# Refining a nanobody against a BLUF domain-containing protein

The target is a BLUF domain-containing protein from Methyloversatilis thermotolerans.

Target sequence: MIPYQLIYTSTLAPHISPSCVVDIMLASRQKNPERGLTGLLLFDGRHFCQYLEGTRTNVVVMCGLIETDPRHSNFTVLHEGPLLGERLFADWSMAYAPTDGSVFSSFAGLTGPAAVDHLKSLQAALEIEA

Starting nanobody, numbered sequentially along the chain: DVQLVESGGGLVQPGGSLRLSCAYSGSTFKIYVVDWYRQAPGKERELVAGIFRNRYPGADSTNYADSVKGRFTISRDSAKNTVYLQMNSLKPEDTAVYYCNANAASLAEIYEYWGQGTQVTVSS

Here is the predicted structure of the unmutated complex.
Amino acid sequence: MIPYQLIYTSTLAPHISPSCVVDIMLASRQKNPERGLTGLLLFDGRHFCQYLEGTRTNVVVMCGLIETDPRHSNFTVLHEGPLLGERLFADWSMAYAPTDGSVFSSFAGLTGPAAVDHLKSLQAALEIEA
Amino acid sequence: DVQLVESGGGLVQPGGSLRLSCAYSGSTFKIYVVDWYRQAPGKERELVAGIFRNRYPGADSTNYADSVKGRFTISRDSAKNTVYLQMNSLKPEDTAVYYCNANAASLAEIYEYWGQGTQVTVSS
């Protein structure tokens, strides 16, 4: 079975505190390994970008849960499909981006594998949260 | 809660065709993936075909086991809450109990459902 990948962006919902990302990180760090999900979540205080990879079923169903999560809005999938090649991530982790919005602006107009490549290139410049 | 009911199985000669149906009901969960599995006597259950919503570009996507590609077709009729497996050019090795499997989610939880199965026998 070929692994599956998905990348999306979204915006923190109105009246939801940015501190909710701590709860998201702790839950994801515990649950994603159990579900065979690896990837990266970026957060700049306002915007989310997440890349997930794993089995087709687990990625698709998790995407459905994320889409309906009321803590964010403007859920937009930039790319999903079979993962051609090896997993890009060994585990699931989170990183913060600068609060000026520049990282999320850099995704404007990106779709398909280019969006995944862009996220991967940003990882080297970002500090992964423990 | 979700219930899955398979139908359409039966006895057929090699080279023949059957159409299996998986009707699902129970409106509290959103179903994201529907798969057909089969299990022959003394063998492990194996994935045959699957159908799921691809959000980019926003159409149904399908996948097939290599042993059935070109012979089986999975499709969905959303108005009838039913997934179909059209099985053509059937072979004796396709003889098995066929099961419908659905993966759904609600309120941050993931749920898996199975039907009771329908027997397909390709006579020799």
């Amino acid at each position: 079975m070929i692994p599956y990948q998905l990348i999306y962006t979204s915006t923190l919902a109105p009246h939801i505190s940015p501190s909710c990302v701590v709860d998201i990180m702790l839950a994801s760090r515990q649950k994603n390994p159990e579900r065979g999900l690896t990837g990266l979540l970026l957060f700049d205080g306002r915007h989310f970008c997440q890349y997930l990879e794993g089995t087709r079923t687990n990625v698709v169903v998790m995407c459905g849960l994320i889409e309906t999560d009321p803590r964010h809005s403007n859920f937009t999938v930039l790319h999903e499909g079979p993962l051609l090649g090896e997993r890009l991530f060994a585990d699931w982790s989170m990183a913060y981006a600068p609060t000026d919005g520049s990282v999320f602006s850099s995704f404007a107009g990106l779709t398909g594998p280019a969006a995944v490549d862009h996220l991967k290139s940003l990882q080297a410049a970002l500090e992964i949260e423990a | 809660d979700v219930q899955l009911v398979e139908s359409g199985g039966g006895l057929v000669q090699p080279g023949g065709s059957l159409r299996l149906s998986c009707a699902y009901s129970g409106s509290t969960f959103k179903i994201y993936v529907v798969d057909w599995y089969r299990q022959a006597p003394g063998k492990e259950r194996e994935l045959v075909a699957g159908i799921f919503r691809n959000r980019y570009p926003g159409a149904d996507s399908t996948n097939y086991a290599d042993s059935v590609k070109g012979r089986f077709t999975i499709s969905r009729d959303s108005a009838k809450n039913t997934v179909y497996l059209q099985m053509n050019s059937l072979k004796p090795e396709d003889t098995a109990v066929y099961y419908c499997n659905a993966n759904a989610a609600s309120l941050a939880e993931i749920y898996e459902y199975w039907g009771q199965g329908t027997q397909v026998t390709v006579s020799s």

All structures and binding effects described here are computed rather than measured.

## Step 1: F52H

With F52H in CDR2, the binder is predicted to bind about as well as the starting design. Phe52 rests against the target's Tyr4, Arg56 and Val60. Histidine keeps all three contacts and adds hydrogen bonds to the target's Tyr4 and Glu80. The cost of desolvating a polar ring may offset those bonds, and the starting design stays.

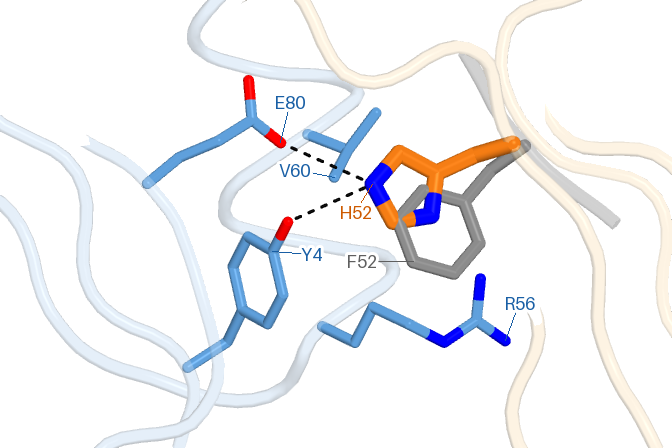
F52H near the target's Tyr4, Arg56, Val60 and Glu80, with the old side chain gray, the new one orange and target residues blue. These views use one predicted model apiece and draw its polar contacts as dashes; the discussion ignores those that don't recur across predictions.

## Step 2: R53K, Y56E, I110V

Together, R53K, Y56E and I110V are predicted to benefit binding. In CDR2, Tyr56 lies across the target's Leu78, His79 and Thr111. Glutamate gives up Leu78 and Thr111 but hydrogen-bonds to His79 and the Glu80 backbone, plausibly a good match for this polar strand.

Lys53 is as peripheral as the arginine it replaces. In CDR3, Val110 keeps the target's Val61 and Leu65 while losing its Arg35. No substitution can be credited individually, and all three pass into the current lead.

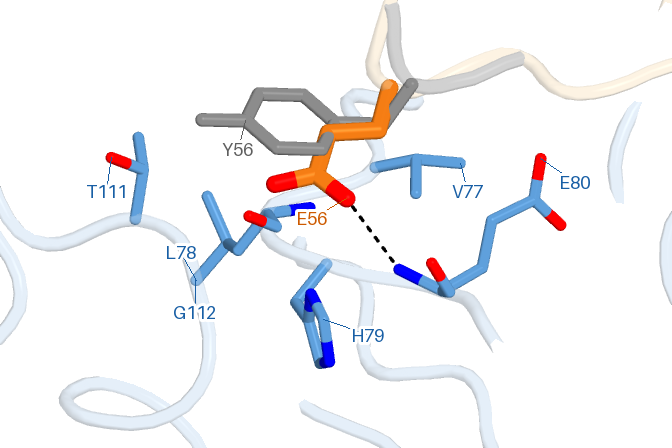
Y56E beside the target's Leu78, His79, Glu80 and Thr111.

## Step 3: Y32N, D35G, V110G

The Y32N, D35G, V110G variant is predicted to bind far less strongly than the current lead. It has no reliable docked structure, so only the old contacts can guide us. The binder gives up the Tyr32 ring over the target's Gly64, the Asp35 salt bridge to the target's Arg56, and the Val110 side chain on the target's Val61 and Leu65. Any of these losses could matter.

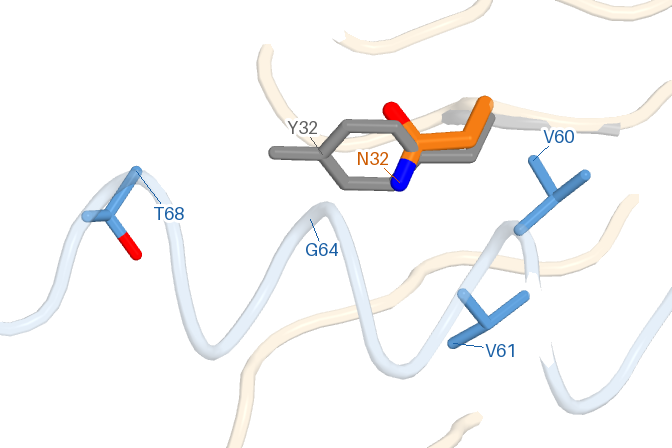
Y32N, with the variant laid onto the earlier design's pose, near the target's Val60, Val61, Gly64 and Thr68.

## Step 4: Y32F, K53R, E56R, A105I

Combining Y32F, K53R, E56R and A105I gives a variant expected to perform far worse than the current lead. Phe32 still covers the target's Gly64, and Arg53 remains marginal. The binder's new Arg56 touches the target's Val77 and Thr111 but loses the hydrogen bond to His79. Ile105 adds the target's Gly64 to its Leu65 contact. The missing bond or crowding against the helix might be responsible.

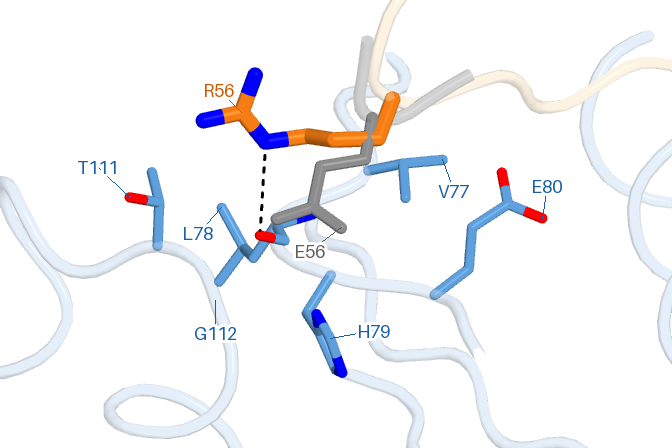
E56R among the target's Val77, His79, Glu80 and Thr111.

## Step 5: Y32L, G50D, N54Y, L107M

Built from the current lead, the Y32L, G50D, N54Y, L107M variant is predicted to be much the weaker binder. No dependable pose emerges. Gly50 only grazes the target's Arg56, and an aspartate may not fit there despite its complementary charge. The binder also loses its Tyr32 ring and puts a bulky tyrosine where Asn54 meets the target's Glu80. Position 107 is peripheral and a less likely cause.

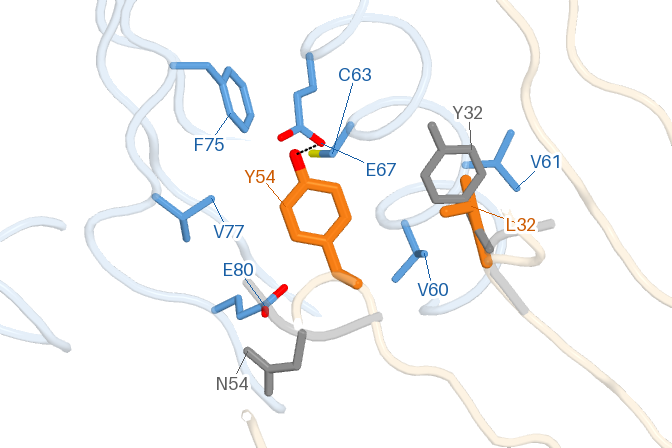
N54Y and Y32L, with target residues including Val60, Val61, Glu67 and Glu80.

## Step 6: Y32N, F52H, L107I, A108V

With Y32N, F52H, L107I and A108V, predicted engagement with the target fades sharply. Asn32 only brushes the target's Val60 and Gly64, leaving the helix less well covered. His52 hydrogen-bonds to the target's Tyr4, Arg56 and Glu80, but the binder's Glu56 loses its bond to the Glu80 backbone. Ile107 and Val108 stay at the rim, so the changes at 32 and 52 are the likelier causes.

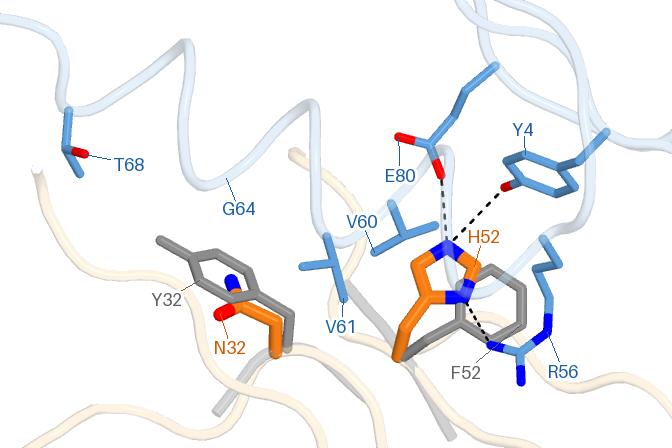
F52H and Y32N near the target's Tyr4, Arg56, Val60, Gly64 and Glu80.

## Step 7: A108S

With A108S in place, the binder is expected to bind much as before. Ala108 in CDR3 only skims the target's Lys31, Arg35 and Leu65, and serine still skims Lys31 and Leu65. A small, probably exposed residue has little to gain or lose from a hydroxyl. The current lead is unchanged.

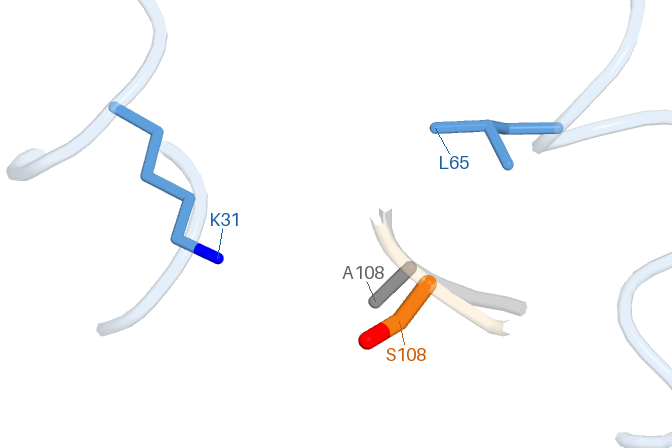
A108S beside the target's Lys31 and Leu65.

## Step 8: F52H

Applied to the current lead, F52H is predicted to be detrimental to binding. Histidine preserves the phenylalanine's packing and hydrogen-bonds to the target's Tyr4, Arg56 and Glu80. However, the binder's Glu56 loses both its packing on the target's His79 and its bond to the Glu80 backbone. The same substitution was neutral in step 1, when position 56 held tyrosine, so its effect seems to depend on the rest of the binder.

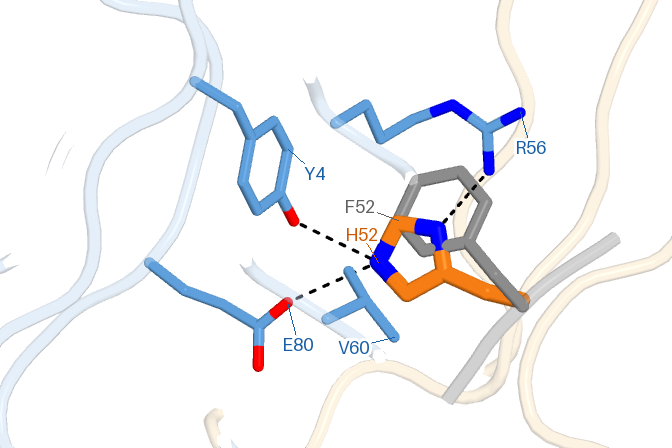
F52H with the target's Tyr4, Arg56, Val60 and Glu80.

## Step 9: L107G

The L107G variant is predicted to bind about as strongly as the current lead. Leucine makes only glancing contact with the target's Leu65, as does glycine. This CDR3 side chain appears dispensable, but removing it brings no clear gain, so Leu107 stays.

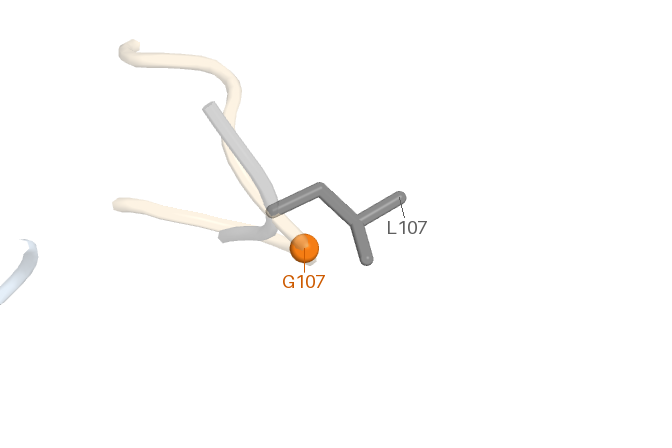
L107G, with no target residue close enough to be drawn.

## Step 10: Y32F, E56D, N103Q, A105S

The variant carrying Y32F, E56D, N103Q and A105S is computed to perform far worse than the current lead. Phe32 contacts the target's Val61, Gly64 and Leu65, and Gln103 reaches its Val61 as well as Thr57. But Asp56, one methylene shorter than glutamate, no longer holds the target's His79 or Glu80, and Ser105 lets go of its Leu65. These losses plausibly outweigh the added packing.

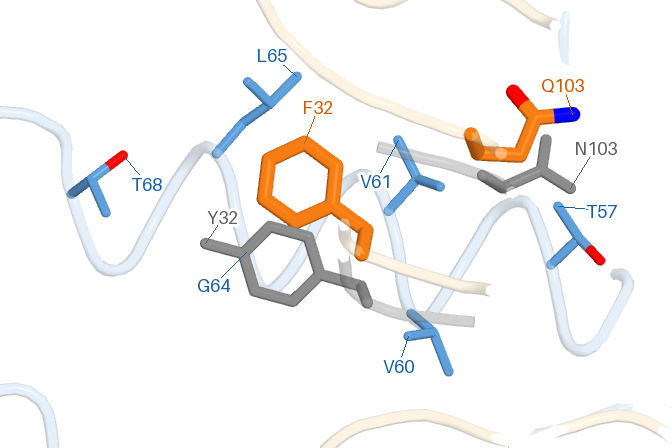
Y32F and N103Q near the target's Thr57, Val61, Gly64 and Leu65.

## Step 11: N103D

Made from the current lead, the N103D variant is predicted to be a far weaker binder. Asn103 in CDR3 sits against the target's Thr57, and with aspartate the complex cannot be modelled with confidence. The side chains are almost the same shape, which points to chemistry: aspartate loses a hydrogen-bond donor and may bury an unpaired charge.

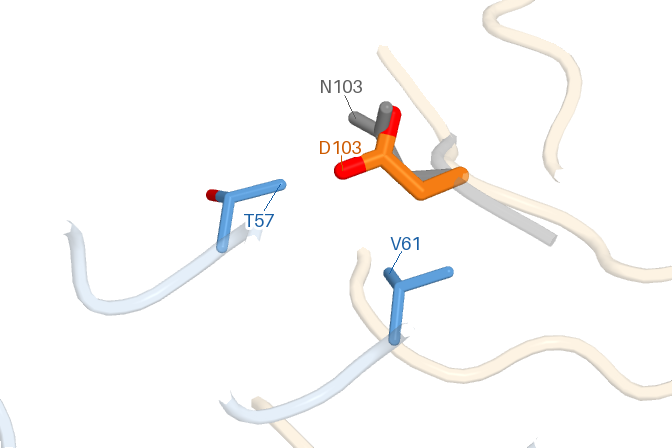
N103D, with the variant laid onto the earlier design's pose, beside the target's Thr57 and Val61.

## Step 12: Y32H, F52P, A105L, L107F

Under Y32H, F52P, A105L and L107F, modelled engagement falls steeply. Again there is no trustworthy pose. Pro52 removes the aromatic ring that meets the target's Tyr4, Arg56 and Val60, and may distort CDR2. His32 offers a smaller ring to the target's Gly64, while Leu105 and Phe107 add bulk near its Leu65. Their effects cannot be separated.

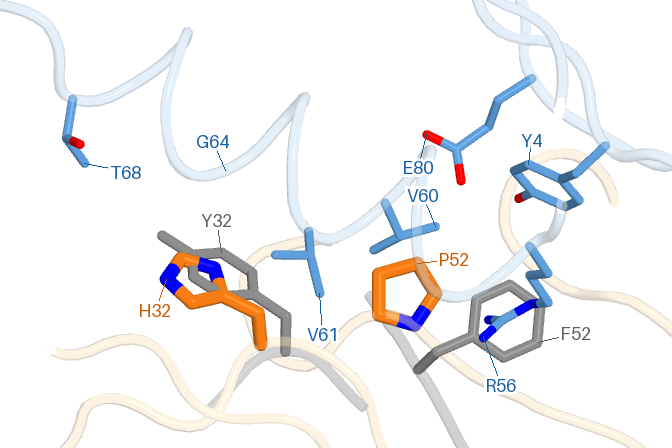
F52P and Y32H near the target's Tyr4, Arg56, Val60 and Gly64.

## Step 13: D35G, F52M, E109S, V110S

With D35G, F52M, E109S and V110S, the binder is expected to bind far worse. It finds no convincing position on the target. Glu109 is only a fringe contact, but the other substitutions remove the salt bridge to the target's Arg56, the ring against its Tyr4, and a nonpolar contact with its Val61 and Leu65. As in step 3, positions 35 and 110 change together, so neither can be singled out.

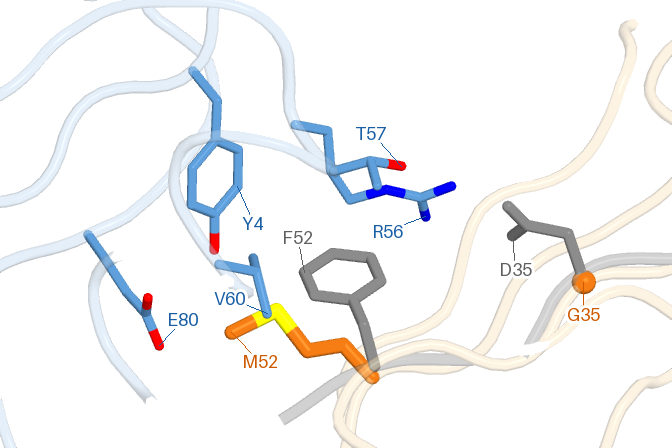
F52M and D35G, with the variant laid onto the earlier design's pose, near the target's Tyr4, Arg56, Thr57 and Val60.

## Step 14: F52H, L107G, A108S, Y111A

As a set, F52H, L107G, A108S and Y111A are predicted to improve binding. His52 keeps the old packing and hydrogen-bonds to the target's Tyr4 and Glu80, and this time the binder's Glu56 keeps its contacts. Gly107 and Ser108 remain peripheral, and neither tyrosine nor alanine at 111 has a persistent target contact.

The first three substitutions gave no gain singly, and Y111A has no separate test. A trimmed CDR3 may let the binder seat differently, though the contacts do not establish this. All four enter the current lead.

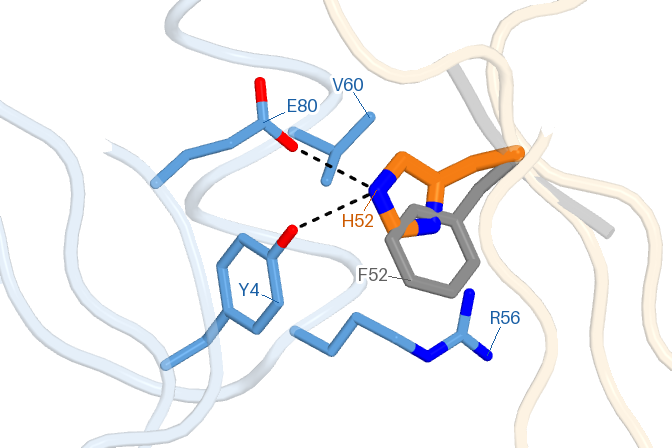
F52H against the target's Tyr4, Arg56, Val60 and Glu80.

## Step 15: Y32R

The Y32R variant is predicted to bind less strongly than the current lead. Tyr32 in CDR1 covers the target's Val61 and Gly64. Arginine keeps Gly64 and forms a salt bridge with the target's Glu67, but loses Val61. A flat ring probably suits the shallow surface left by a helical glycine, and Glu67 already has a partner in the binder's Arg55.

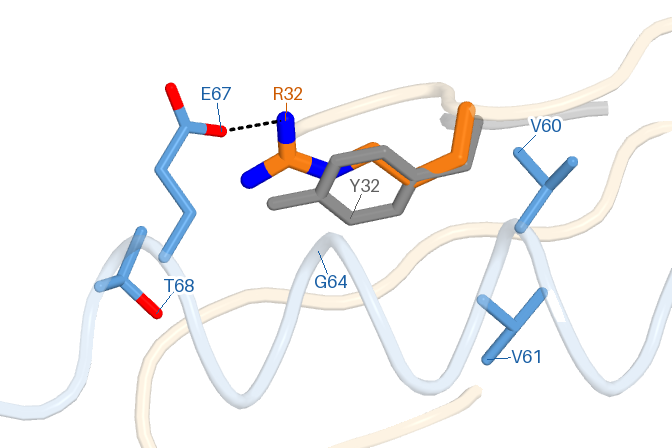
Y32R near the target's Val61, Gly64 and Glu67.

## Step 16: D35N, N54F, A105P, G107D

The D35N, N54F, A105P, G107D variant is expected to perform far worse than the current lead. Asn35 trades the salt bridge with the target's Arg56 for a hydrogen bond to its Thr57. Phe54 and Pro105 retain their respective target partners, Glu80 and Leu65, while Asp107 makes no lasting contact. The lost charge pair is the most visible suspect, although proline could also strain CDR3.

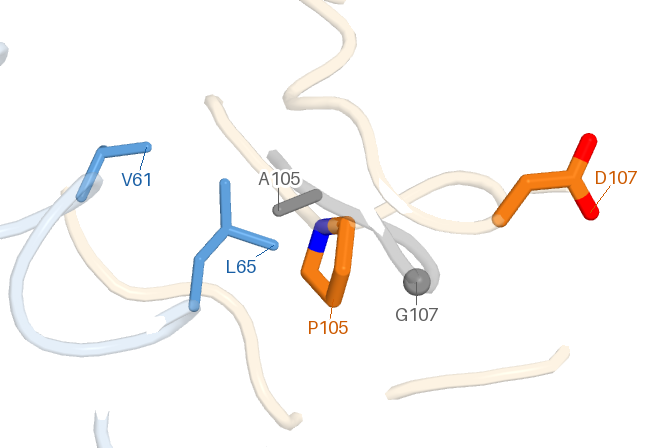
A105P and G107D near the target's Val61 and Leu65.

## Step 17: P57I

Derived from the current lead, the P57I variant is predicted to be the stronger binder. Neither residue at this CDR2 position touches the target consistently, so the contacts do not explain the result. Releasing the proline's backbone constraint might help the neighboring Arg55 and Glu56 settle against the target's strand. P57I joins the current lead.

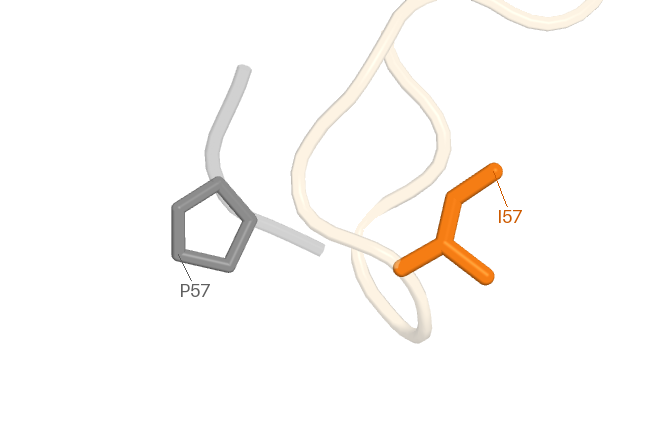
P57I, with the old binder laid onto the new pose and no target residue close enough to be drawn.

## Step 18: Y32N, D35E, K53N

With Y32N, D35E and K53N, predicted engagement with the target weakens. Asn32 keeps the target's Val61 but uncovers its Gly64. Glu35 retains the negative charge, yet hydrogen-bonds to the target's Thr57 instead of pairing with its Arg56, suggesting that length matters too. Asn53, like lysine, scarcely reaches the target's Glu80. The current lead stands.

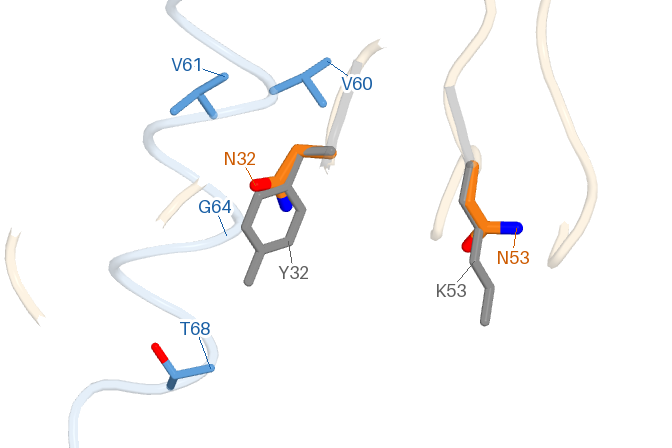
Y32N and K53N, with the target's Val60, Val61, Gly64 and Thr68.

## The final design and what the target favors

The best design comes from step 17 and carries F52H, R53K, Y56E, P57I, L107G, A108S, I110V and Y111A. It is predicted to bind far better than the starting nanobody, with a confidently modelled interface.

Final sequence: DVQLVESGGGLVQPGGSLRLSCAYSGSTFKIYVVDWYRQAPGKERELVAGIHKNREIGADSTNYADSVKGRFTISRDSAKNTVYLQMNSLKPEDTAVYYCNANAASGSEVAEYWGQGTQVTVSS

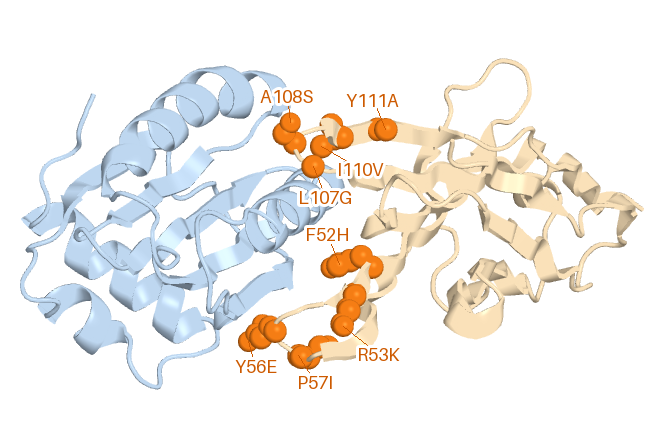
The whole final complex, with the target pale blue, the binder pale orange and side chains that differ from the start as orange spheres.

Along the target's helix, the predictions favor binder Tyr32 over Val61 and Gly64, and compact nonpolar side chains elsewhere: Val33 on Val60, Ala105 on Leu65, and Val110 on Val61 and Leu65. They favor neutral Asn103 against the target's Thr57, and Asp35 paired with the target's Arg56, which framework Asn63 also hydrogen-bonds.

On the target's strands, they favor a ring at binder position 52 against Tyr4, with histidine succeeding only in the right context. Binder Glu56 has the reach to bond with His79 and the Glu80 backbone. Binder Arg55, never varied, links the target's Glu67 and Glu80. Binder positions 107, 108 and 111 tolerate small residues, and isoleucine is preferred to proline at 57.

The clearest things to avoid are aspartate at 103 and arginine at 32, each tested alone. Combined substitutions also argue, less directly, against replacing Asp35, shortening Glu56, enlarging Ala105 or stripping the nonpolar side chain from 110. Across these predictions, a new polar contact is no assurance of better binding, especially when it displaces an existing one.